Q: A methionine lies on a helix at the heart of this site. The target is a DUF1844 domain-containing protein from Bdellovibrionales, and the binder is a nanobody.

Target sequence: MDNQSLPANLSTLIMSLASSATVSMGISPHPETEKTEVNKKMAEFNIDLLLTIKEKTTNNLTQEESKLLDTVISQLQTQFIQI

Starting nanobody: QVQLQESGGGLVQAGGSLTLSCAVSGLTLLIGSMGWFRQAPGKEREFVAAISSIDGSTYYTDSVKGRFTISRDNAKNTVFLQMNSLKPEDTAVYYCAASSLDVFDESYFGFFVNYWGQGTQVTVSS

The predicted pose of the binder on its target:
Amino acid sequence: MDNQSLPANLSTLIMSLASSATVSMGISPHPETEKTEVNKKMAEFNIDLLLTIKEKTTNNLTQEESKLLDTVISQLQTQFIQI
Amino acid sequence: QVQLQESGGGLVQAGGSLTLSCAVSGLTLLIGSMGWFRQAPGKEREFVAAISSIDGSTYYTDSVKGRFTISRDNAKNTVFLQMNSLKPEDTAVYYCAASSLDVFDESYFGFFVNYWGQGTQVTVSS
């Protein structure tokens, strides 16, 4: 029986989506332009993806994954209402 | 724009103590985590410590555990690094770092840093 560690994990996916949301909110610089610009639709889109992950992973996360996901969603929602 | 300004560096004898400060200005409500990196001559920048703005959790690289303490004064938007029992190996430029995200794994913090300070020199003489 072969078990492999994945080269990417759920925590990395969560953080990548969160990072994209902060760029879209204009609170992190865009990695290519190094400028900030607000795109509320894209920010909301990335937050909605994280919410979808939370819904689909109910009772199927490690404690660490669940804490990370909840923390990120809460932080991003708070930041979103301020833009 | 978020700006980070370090202070408190200098020359100290081995066994001594220093406190570094990092003042944060700009859109500080949007900072989720802060920390410190250091870069010794001829070496790559390495993680030292980080602190969460959400729950105050702290992380340290192994070589500084028990000697360094990171803390944050949210009212003043300032993060501190108390460095005790300093060794010549701690000699480096210390950089304040911030992320808009609240990350506490060393790898995640380093990967998602959004803002860097200019650095402050710490020199520990024997």

How do they meet?

A: Mostly through the binder's CDR3, whose Leu101, Tyr108 and Phe112 gather around that methionine, the target's Met15. Other binder residues reach the target's Ile27 and Ser28 in a loop, and Lys67, Thr71 and Gln75 along another helix. Nanobody numbering is sequential along the chain. All structures and outcomes here are computed predictions, with no experimental check.

Q: What does p.Val103Ile/p.Ser107Ala/p.Phe111Met do in CDR3?

A: This variant is predicted to bind worse than the start. None of the original residues has a steady target contact, and the variant finds no reliable pose, so contacts cannot explain the loss.

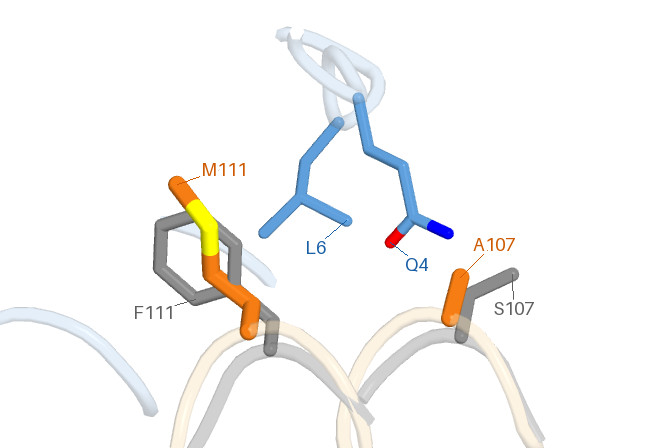
The mutations p.Phe111Met and p.Ser107Ala near the target's Gln4 and Leu6, with old side chains gray, new ones orange and target residues blue. In every panel, a dashed line is a polar contact in that particular model; a bond that most other predictions lack is treated as absent in the text.

Q: And p.Leu29Ser/p.Phe111Met, spanning CDR1 and CDR3?

A: It is predicted to bind more weakly. The binder's Leu29 only grazes the target's Gln82, and Phe111 has no lasting partner. With no trustworthy model of the new complex, neither mutation can be singled out.

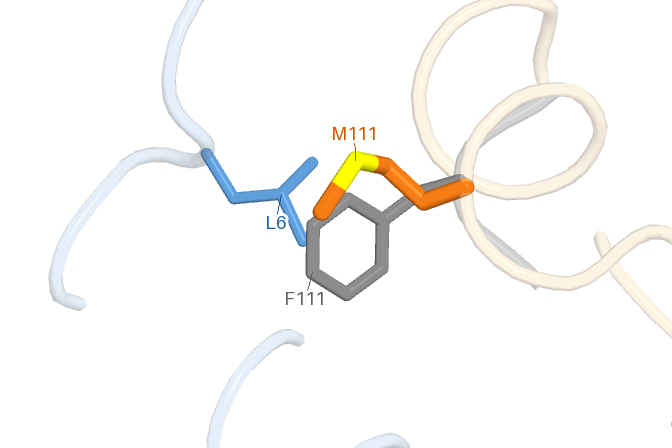
The mutation p.Phe111Met beside the target's Leu6.

Q: What about p.Ser53Trp/p.Ser107Ala/p.Phe111Met?

A: Predicted binding is worse. Ser53, in CDR2, gains a much larger side chain, but like the other two positions it starts without a steady hold on the target. The pose becomes uncertain and the cause stays unclear.

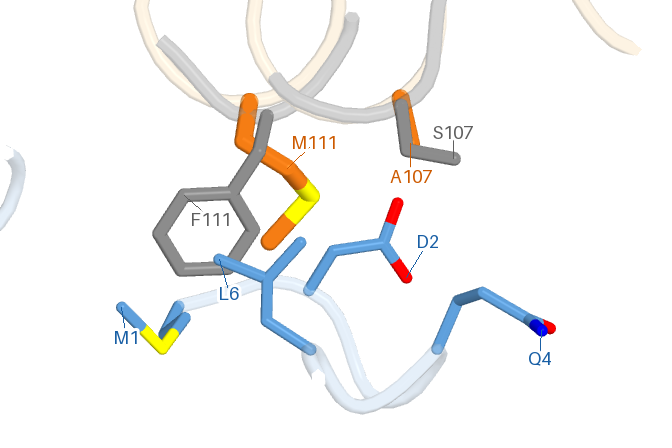
The mutations p.Phe111Met and p.Ser107Ala with the target's Met1, Asp2, Gln4 and Leu6.

Q: How does p.Gly32Tyr/p.Leu101Tyr fare?

A: The pair is predicted to bind more weakly. The binder's Leu101 nestles against the target's Met15, Ala18, Ser19 and Thr22, while Gly32 in CDR1 brushes Gln75. Either ring might crowd the interface, though no dependable pose shows this.

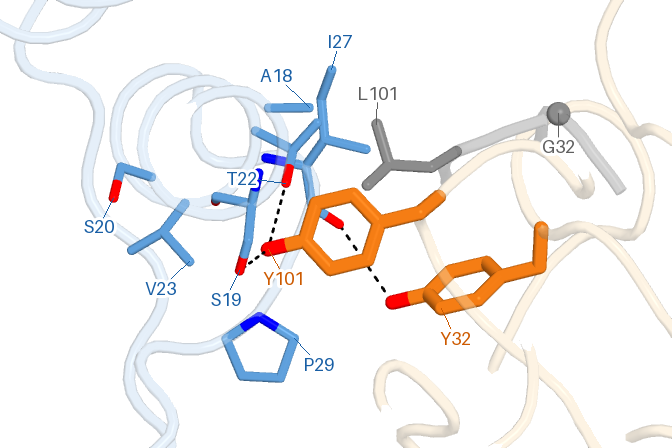
The mutations p.Leu101Tyr and p.Gly32Tyr near the target's Ala18, Ser19, Thr22 and Ile27.

Q: What follows from p.Leu30Phe/p.Tyr108Gln/p.Tyr115Pro?

A: The variant is predicted to bind worse. The binder's Tyr108 hydrogen-bonds to the target's Asn9 and Thr12 and rests on Ser11, Thr12 and Met15. At the target's Ile27, Leu30 of CDR1 supplies packing and Tyr115 of CDR3 a hydrogen bond to the backbone. The mutations put all this at risk, and no convincing pose remains.

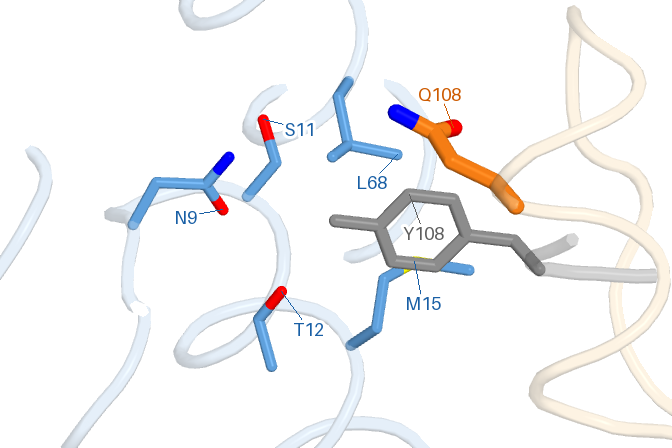
The mutation p.Tyr108Gln among the target's Asn9, Ser11, Thr12, Met15 and Leu68.

Q: And p.Tyr108Lys alone?

A: It is predicted to bind more weakly. The placement is unreliable, but here the loss belongs to a single mutation. A flexible, charged lysine probably cannot replace a flat ring lying on the target's Met15 helix.

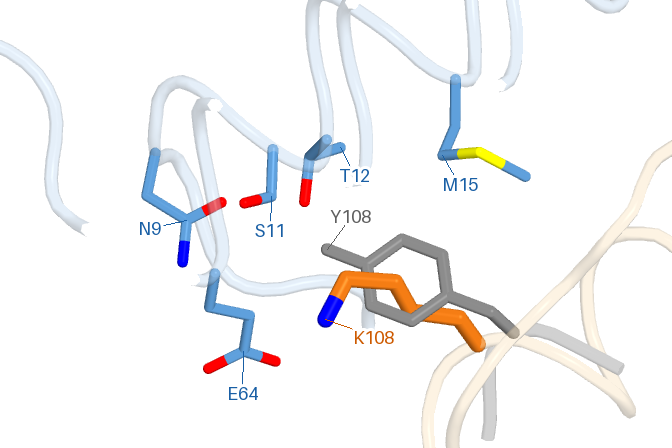
The mutation p.Tyr108Lys with the target's Asn9, Thr12, Met15 and Glu64.

Q: What happens with p.Tyr108Trp/p.Phe112Arg?

A: Worse binding is predicted. The binder's Phe112 covers the target's Met15, Ser16 and Ser19, an uncharged patch that may suit arginine poorly, and tryptophan lacks the hydroxyl of Tyr108. Without a settled pose, their shares are unknown.

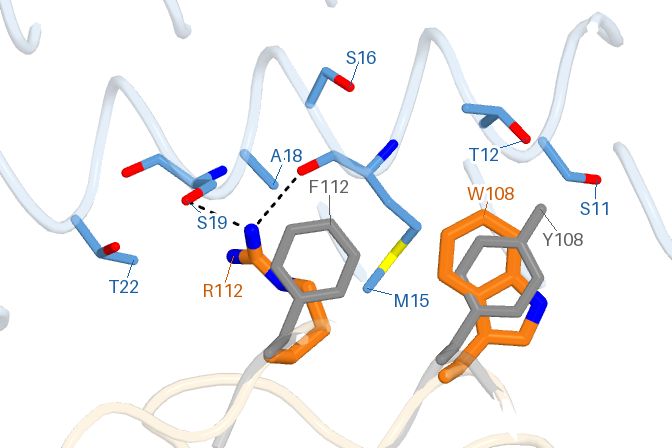
The mutations p.Tyr108Trp and p.Phe112Arg along the target's Thr12, Met15, Ser16 and Ser19.

Q: How about p.Val103Ile/p.Phe111Met/p.Phe112Val?

A: This variant is predicted to bind far more tightly and becomes the current lead. The pose shifts, and two previously idle positions engage. The binder's Ile103 packs against the target's Met15, Thr71 and Val72. Met111 lies across Leu6, Thr12, Met15 and Ser16, with a backbone hydrogen bond to Ser19, while Val112 still meets Met15 and Ser19.

Elsewhere, the binder's Arg45 gains a backbone hydrogen bond to Gln4, Ser100 trades its bond to Ser28 for one to Gln79, and Asn114 bonds to Thr22. Leu101 leaves Met15, and the salt bridge from Asp55 in CDR2 to the target's Lys67 goes. Ile103 and Met111 also appear in a weaker variant that retains Phe112, so the smaller valine may give them room, but no mutation is isolated.

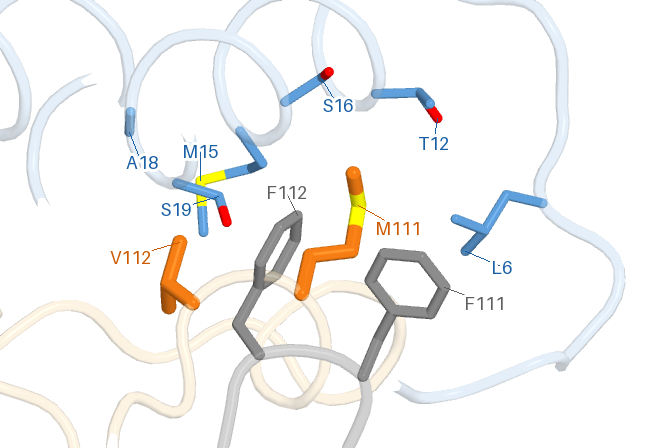
The mutations p.Phe111Met and p.Phe112Val with the target's Leu6, Thr12, Met15, Ser16 and Ser19.

Q: What does p.Asn114Tyr do to the current lead?

A: It is predicted to bind far worse. The binder's Asn114, in CDR3, hydrogen-bonds to the target's Thr22 and Ser28 and fits against Ile27 and Ser28. Tyrosine still touches Ser28 but bonds to Ser19 instead. The binder's Ser100 swings from Gln79 back to Ser28, among other shifts. A compact amide seems better at bridging helix and loop.

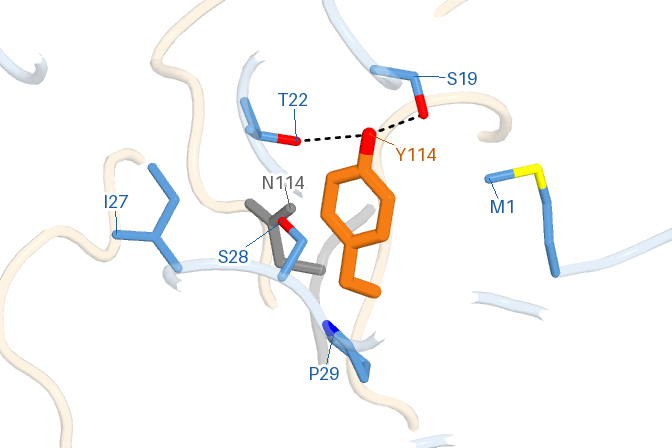
The mutation p.Asn114Tyr near the target's Ser19, Thr22, Ile27 and Ser28.

Q: And p.Phe104Thr, also in CDR3?

A: This one is predicted to bind better, and it takes over as the current lead. Neither residue touches the target steadily, so the effect is presumably indirect, perhaps through loop shape. The binder's Tyr108 now reaches the target's Leu68, and Leu29 reaches Ile27. Against that, the Arg45 bond to Gln4 and Val112's contact with Ser19 disappear, and the binder's Asp105 approaches the like-charged Glu64.

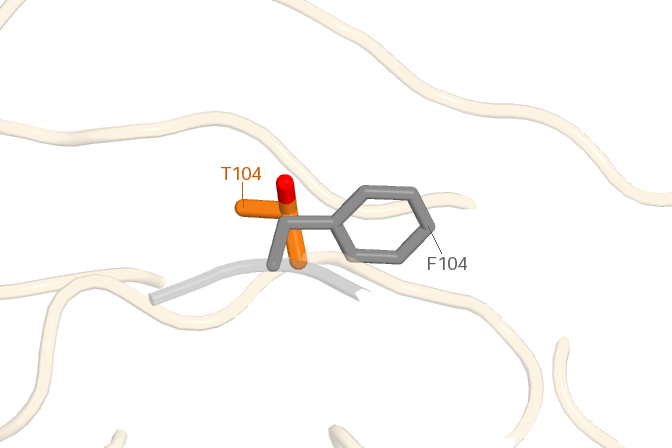
The mutation p.Phe104Thr, with no target residue near enough to draw.

Q: What is the effect of p.Tyr108His?

A: The variant is predicted to bind more weakly. Histidine keeps tyrosine's contacts with the target's Ser11, Met15 and Leu68 but misses Thr12. The binder's Ile103 also leaves Val72, and Leu29 leaves Ile27, although Asp105 moves away from Glu64. The smaller, more polar ring probably covers this surface less well.

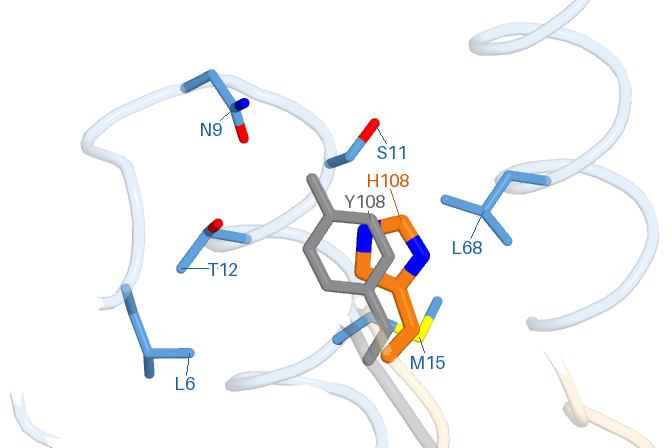
The mutation p.Tyr108His among the target's Ser11, Thr12, Met15 and Leu68.

Q: What about p.Leu101Asn/p.Tyr108Glu/p.Met111Thr?

A: It is predicted to bind far worse. In the current lead, Leu101 sits against the target's Thr22 and Leu76, while Tyr108 and Met111 flank Met15. Smaller, polar replacements plausibly strip away much of that packing, and the variant has no credible pose.

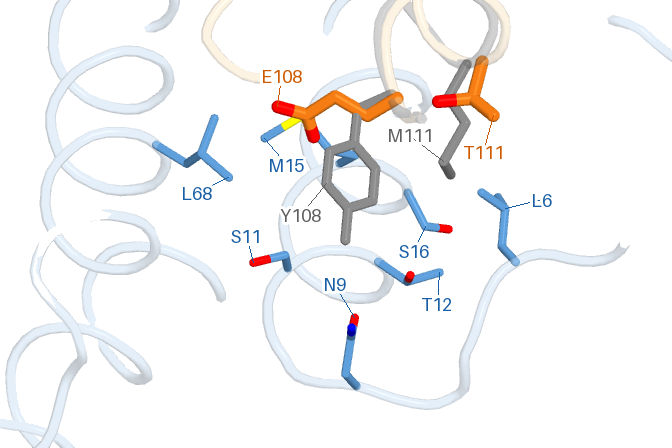
The mutations p.Tyr108Glu and p.Met111Thr, overlaid on the earlier design's pose, near the target's Leu6, Thr12, Met15 and Leu68.

Q: How does p.Ser100Asn turn out?

A: Far weaker binding is predicted. This CDR3 serine touches the target's Ile27 and hydrogen-bonds to Gln79, through both backbone and side chain. Asparagine keeps Ile27 but bonds to Ser28 instead. The binder's Leu101 gains Ala18 while losing Leu76, and Ile103 loses Val72. The extra bulk may ease CDR3 off the Gln79 helix.

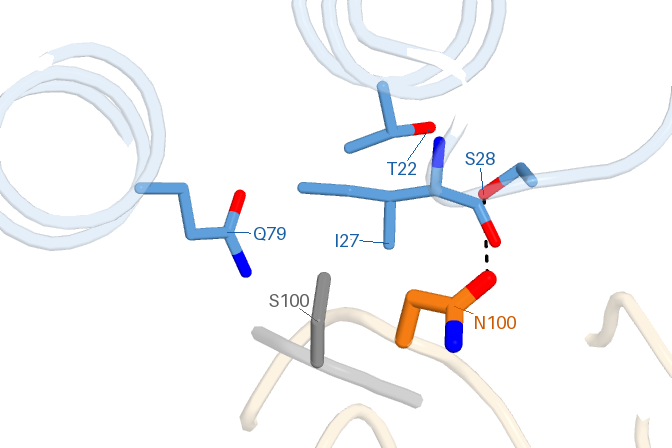
The mutation p.Ser100Asn with the target's Thr22, Ile27, Ser28 and Gln79.

Q: And p.Ile103Ser?

A: That variant is predicted to bind far more weakly. Isoleucine spans the target's Met15 and Val72, whereas serine scarcely reaches Met15. The binder's Ser100 also loses a hydrogen bond to Gln79, and Tyr108 leaves Leu68. This suggests that a hydrophobic side chain between the helices steadies its neighbours too.

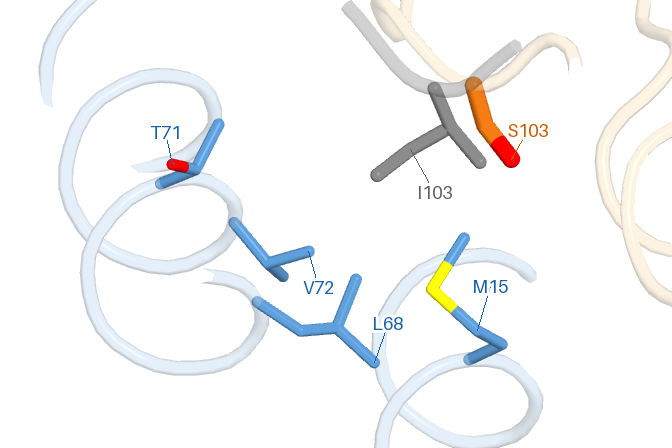
The mutation p.Ile103Ser among the target's Met15, Leu68, Thr71 and Val72.

Q: What comes of p.Ser107Ala/p.Tyr115Trp?

A: The pair is predicted to bind more tightly, making it the current lead. Alanine, like serine, only skims the target's Leu6. Tryptophan preserves tyrosine's packing on Ile27 and the hydrogen bond to its backbone. The binder's Leu101 gains Ala18, while Leu29 leaves Ile27. The broader ring may cover Ile27 better, but the contacts change too little to explain the gain or assign it to either mutation.

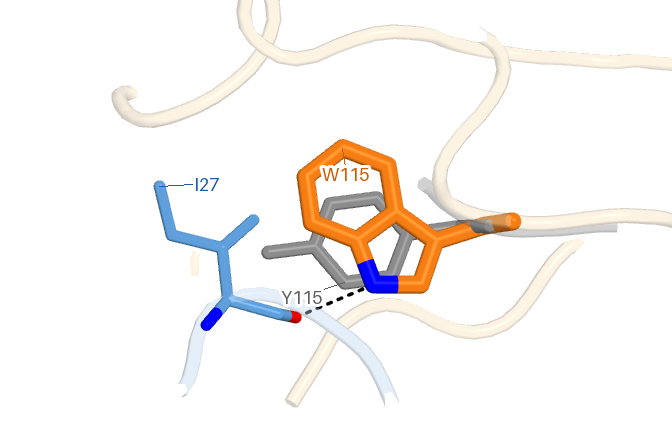
The mutation p.Tyr115Trp beside the target's Ile27.

Q: What does p.Ser100Leu/p.Leu101Ser/p.Asp102Thr do?

A: It is predicted to bind far worse. In the current lead, this CDR3 stretch bonds to the target's Gln79 through Ser100, packs against Ala18, Thr22 and Leu76 through Leu101, and makes a backbone hydrogen bond to Gln75 through Asp102. Swapping the polar and oily positions probably mismatches them, though no firm pose confirms it.

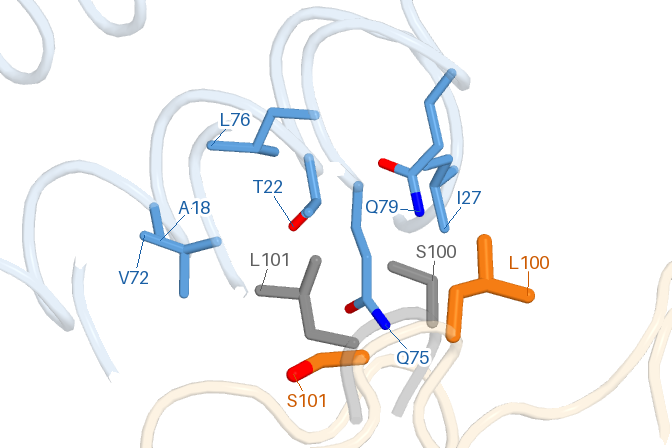
The mutations p.Ser100Leu and p.Leu101Ser, overlaid on the earlier design's pose, near the target's Ala18, Thr22, Leu76 and Gln79.

Q: And p.Asp102Gly/p.Asp105Gly/p.Tyr108Phe?

A: This combination is predicted to bind far more weakly. The binder's Gly102 keeps the backbone bond to the target's Gln75, and Gly105 removes the like charge near Glu64. Phe108 stays on Ser11, Thr12 and Met15 but loses Leu68 and the hydrogen bond the current lead's tyrosine makes to Asn9. The missing hydroxyl, a loop loosened by glycines, or both could be responsible.

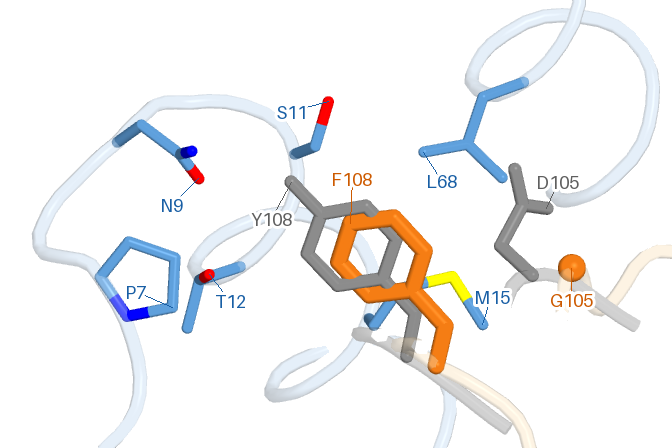
The mutations p.Tyr108Phe and p.Asp105Gly near the target's Asn9, Thr12, Met15 and Leu68.

Q: How does p.Asn114Tyr fare in this current lead?

A: It is again predicted to bind far worse, now without a dependable pose. Asparagine still links the target's Thr22 and Ser28, and a loss in both backgrounds supports the idea that tyrosine is too large for that role.

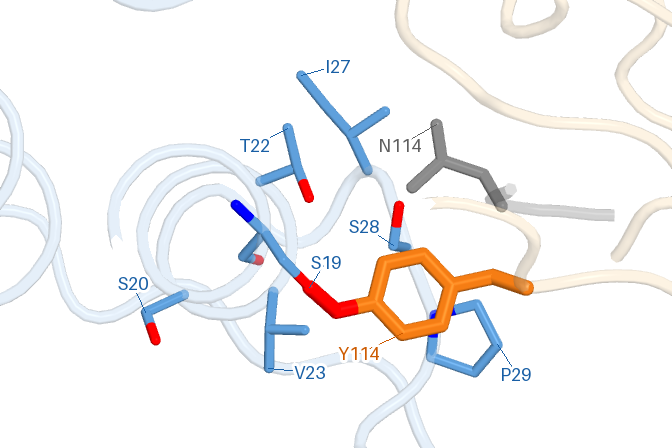
The mutation p.Asn114Tyr with the target's Ser19, Thr22, Ile27 and Ser28.

Q: Which design comes out best overall?

A: The one carrying p.Val103Ile/p.Phe104Thr/p.Ser107Ala/p.Phe111Met/p.Phe112Val/p.Tyr115Trp. It is predicted to bind far better than the start, with a confidently modelled interface.

Its sequence: QVQLQESGGGLVQAGGSLTLSCAVSGLTLLIGSMGWFRQAPGKEREFVAAISSIDGSTYYTDSVKGRFTISRDNAKNTVFLQMNSLKPEDTAVYYCAASSLDITDEAYFGMVVNWWGQGTQVTVSS

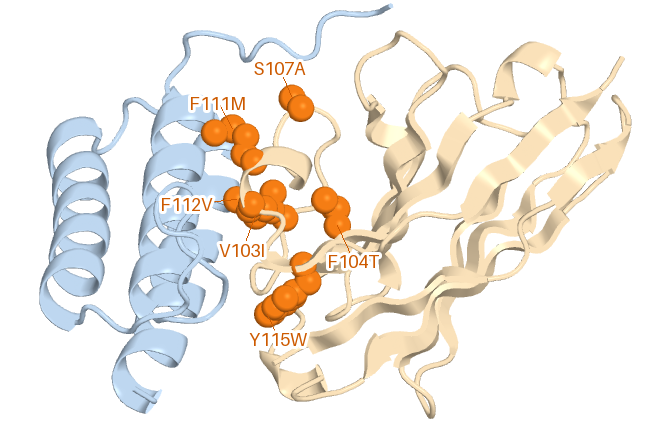
The whole final complex, with the target pale blue, the binder pale orange and side chains that differ from the start as orange spheres.

Q: What does this target want from a binder?

A: The predictions favor a CDR3 that surrounds the target's Met15 with hydrophobic side chains: Ile103 bridging to Val72, Met111 extending to Leu6, a compact Val112, and Tyr108 reaching Leu68 while bonding to Asn9. Leu101 adds packing against Ala18, Thr22 and Leu76.

At the edge, they favor small polar residues, with Ser100 bonding to the target's Gln79 and Asn114 to Thr22 and Ser28, beside an aromatic residue at binder position 115 that holds Ile27. Threonine is preferred to phenylalanine at 104, despite making no steady contact.

They disfavor larger side chains at binder positions 100 and 114, serine at 103, and lysine or histidine at 108. On the weaker evidence of combined mutations, they also argue against polar residues at 101, arginine at 112 and added glycines in CDR3.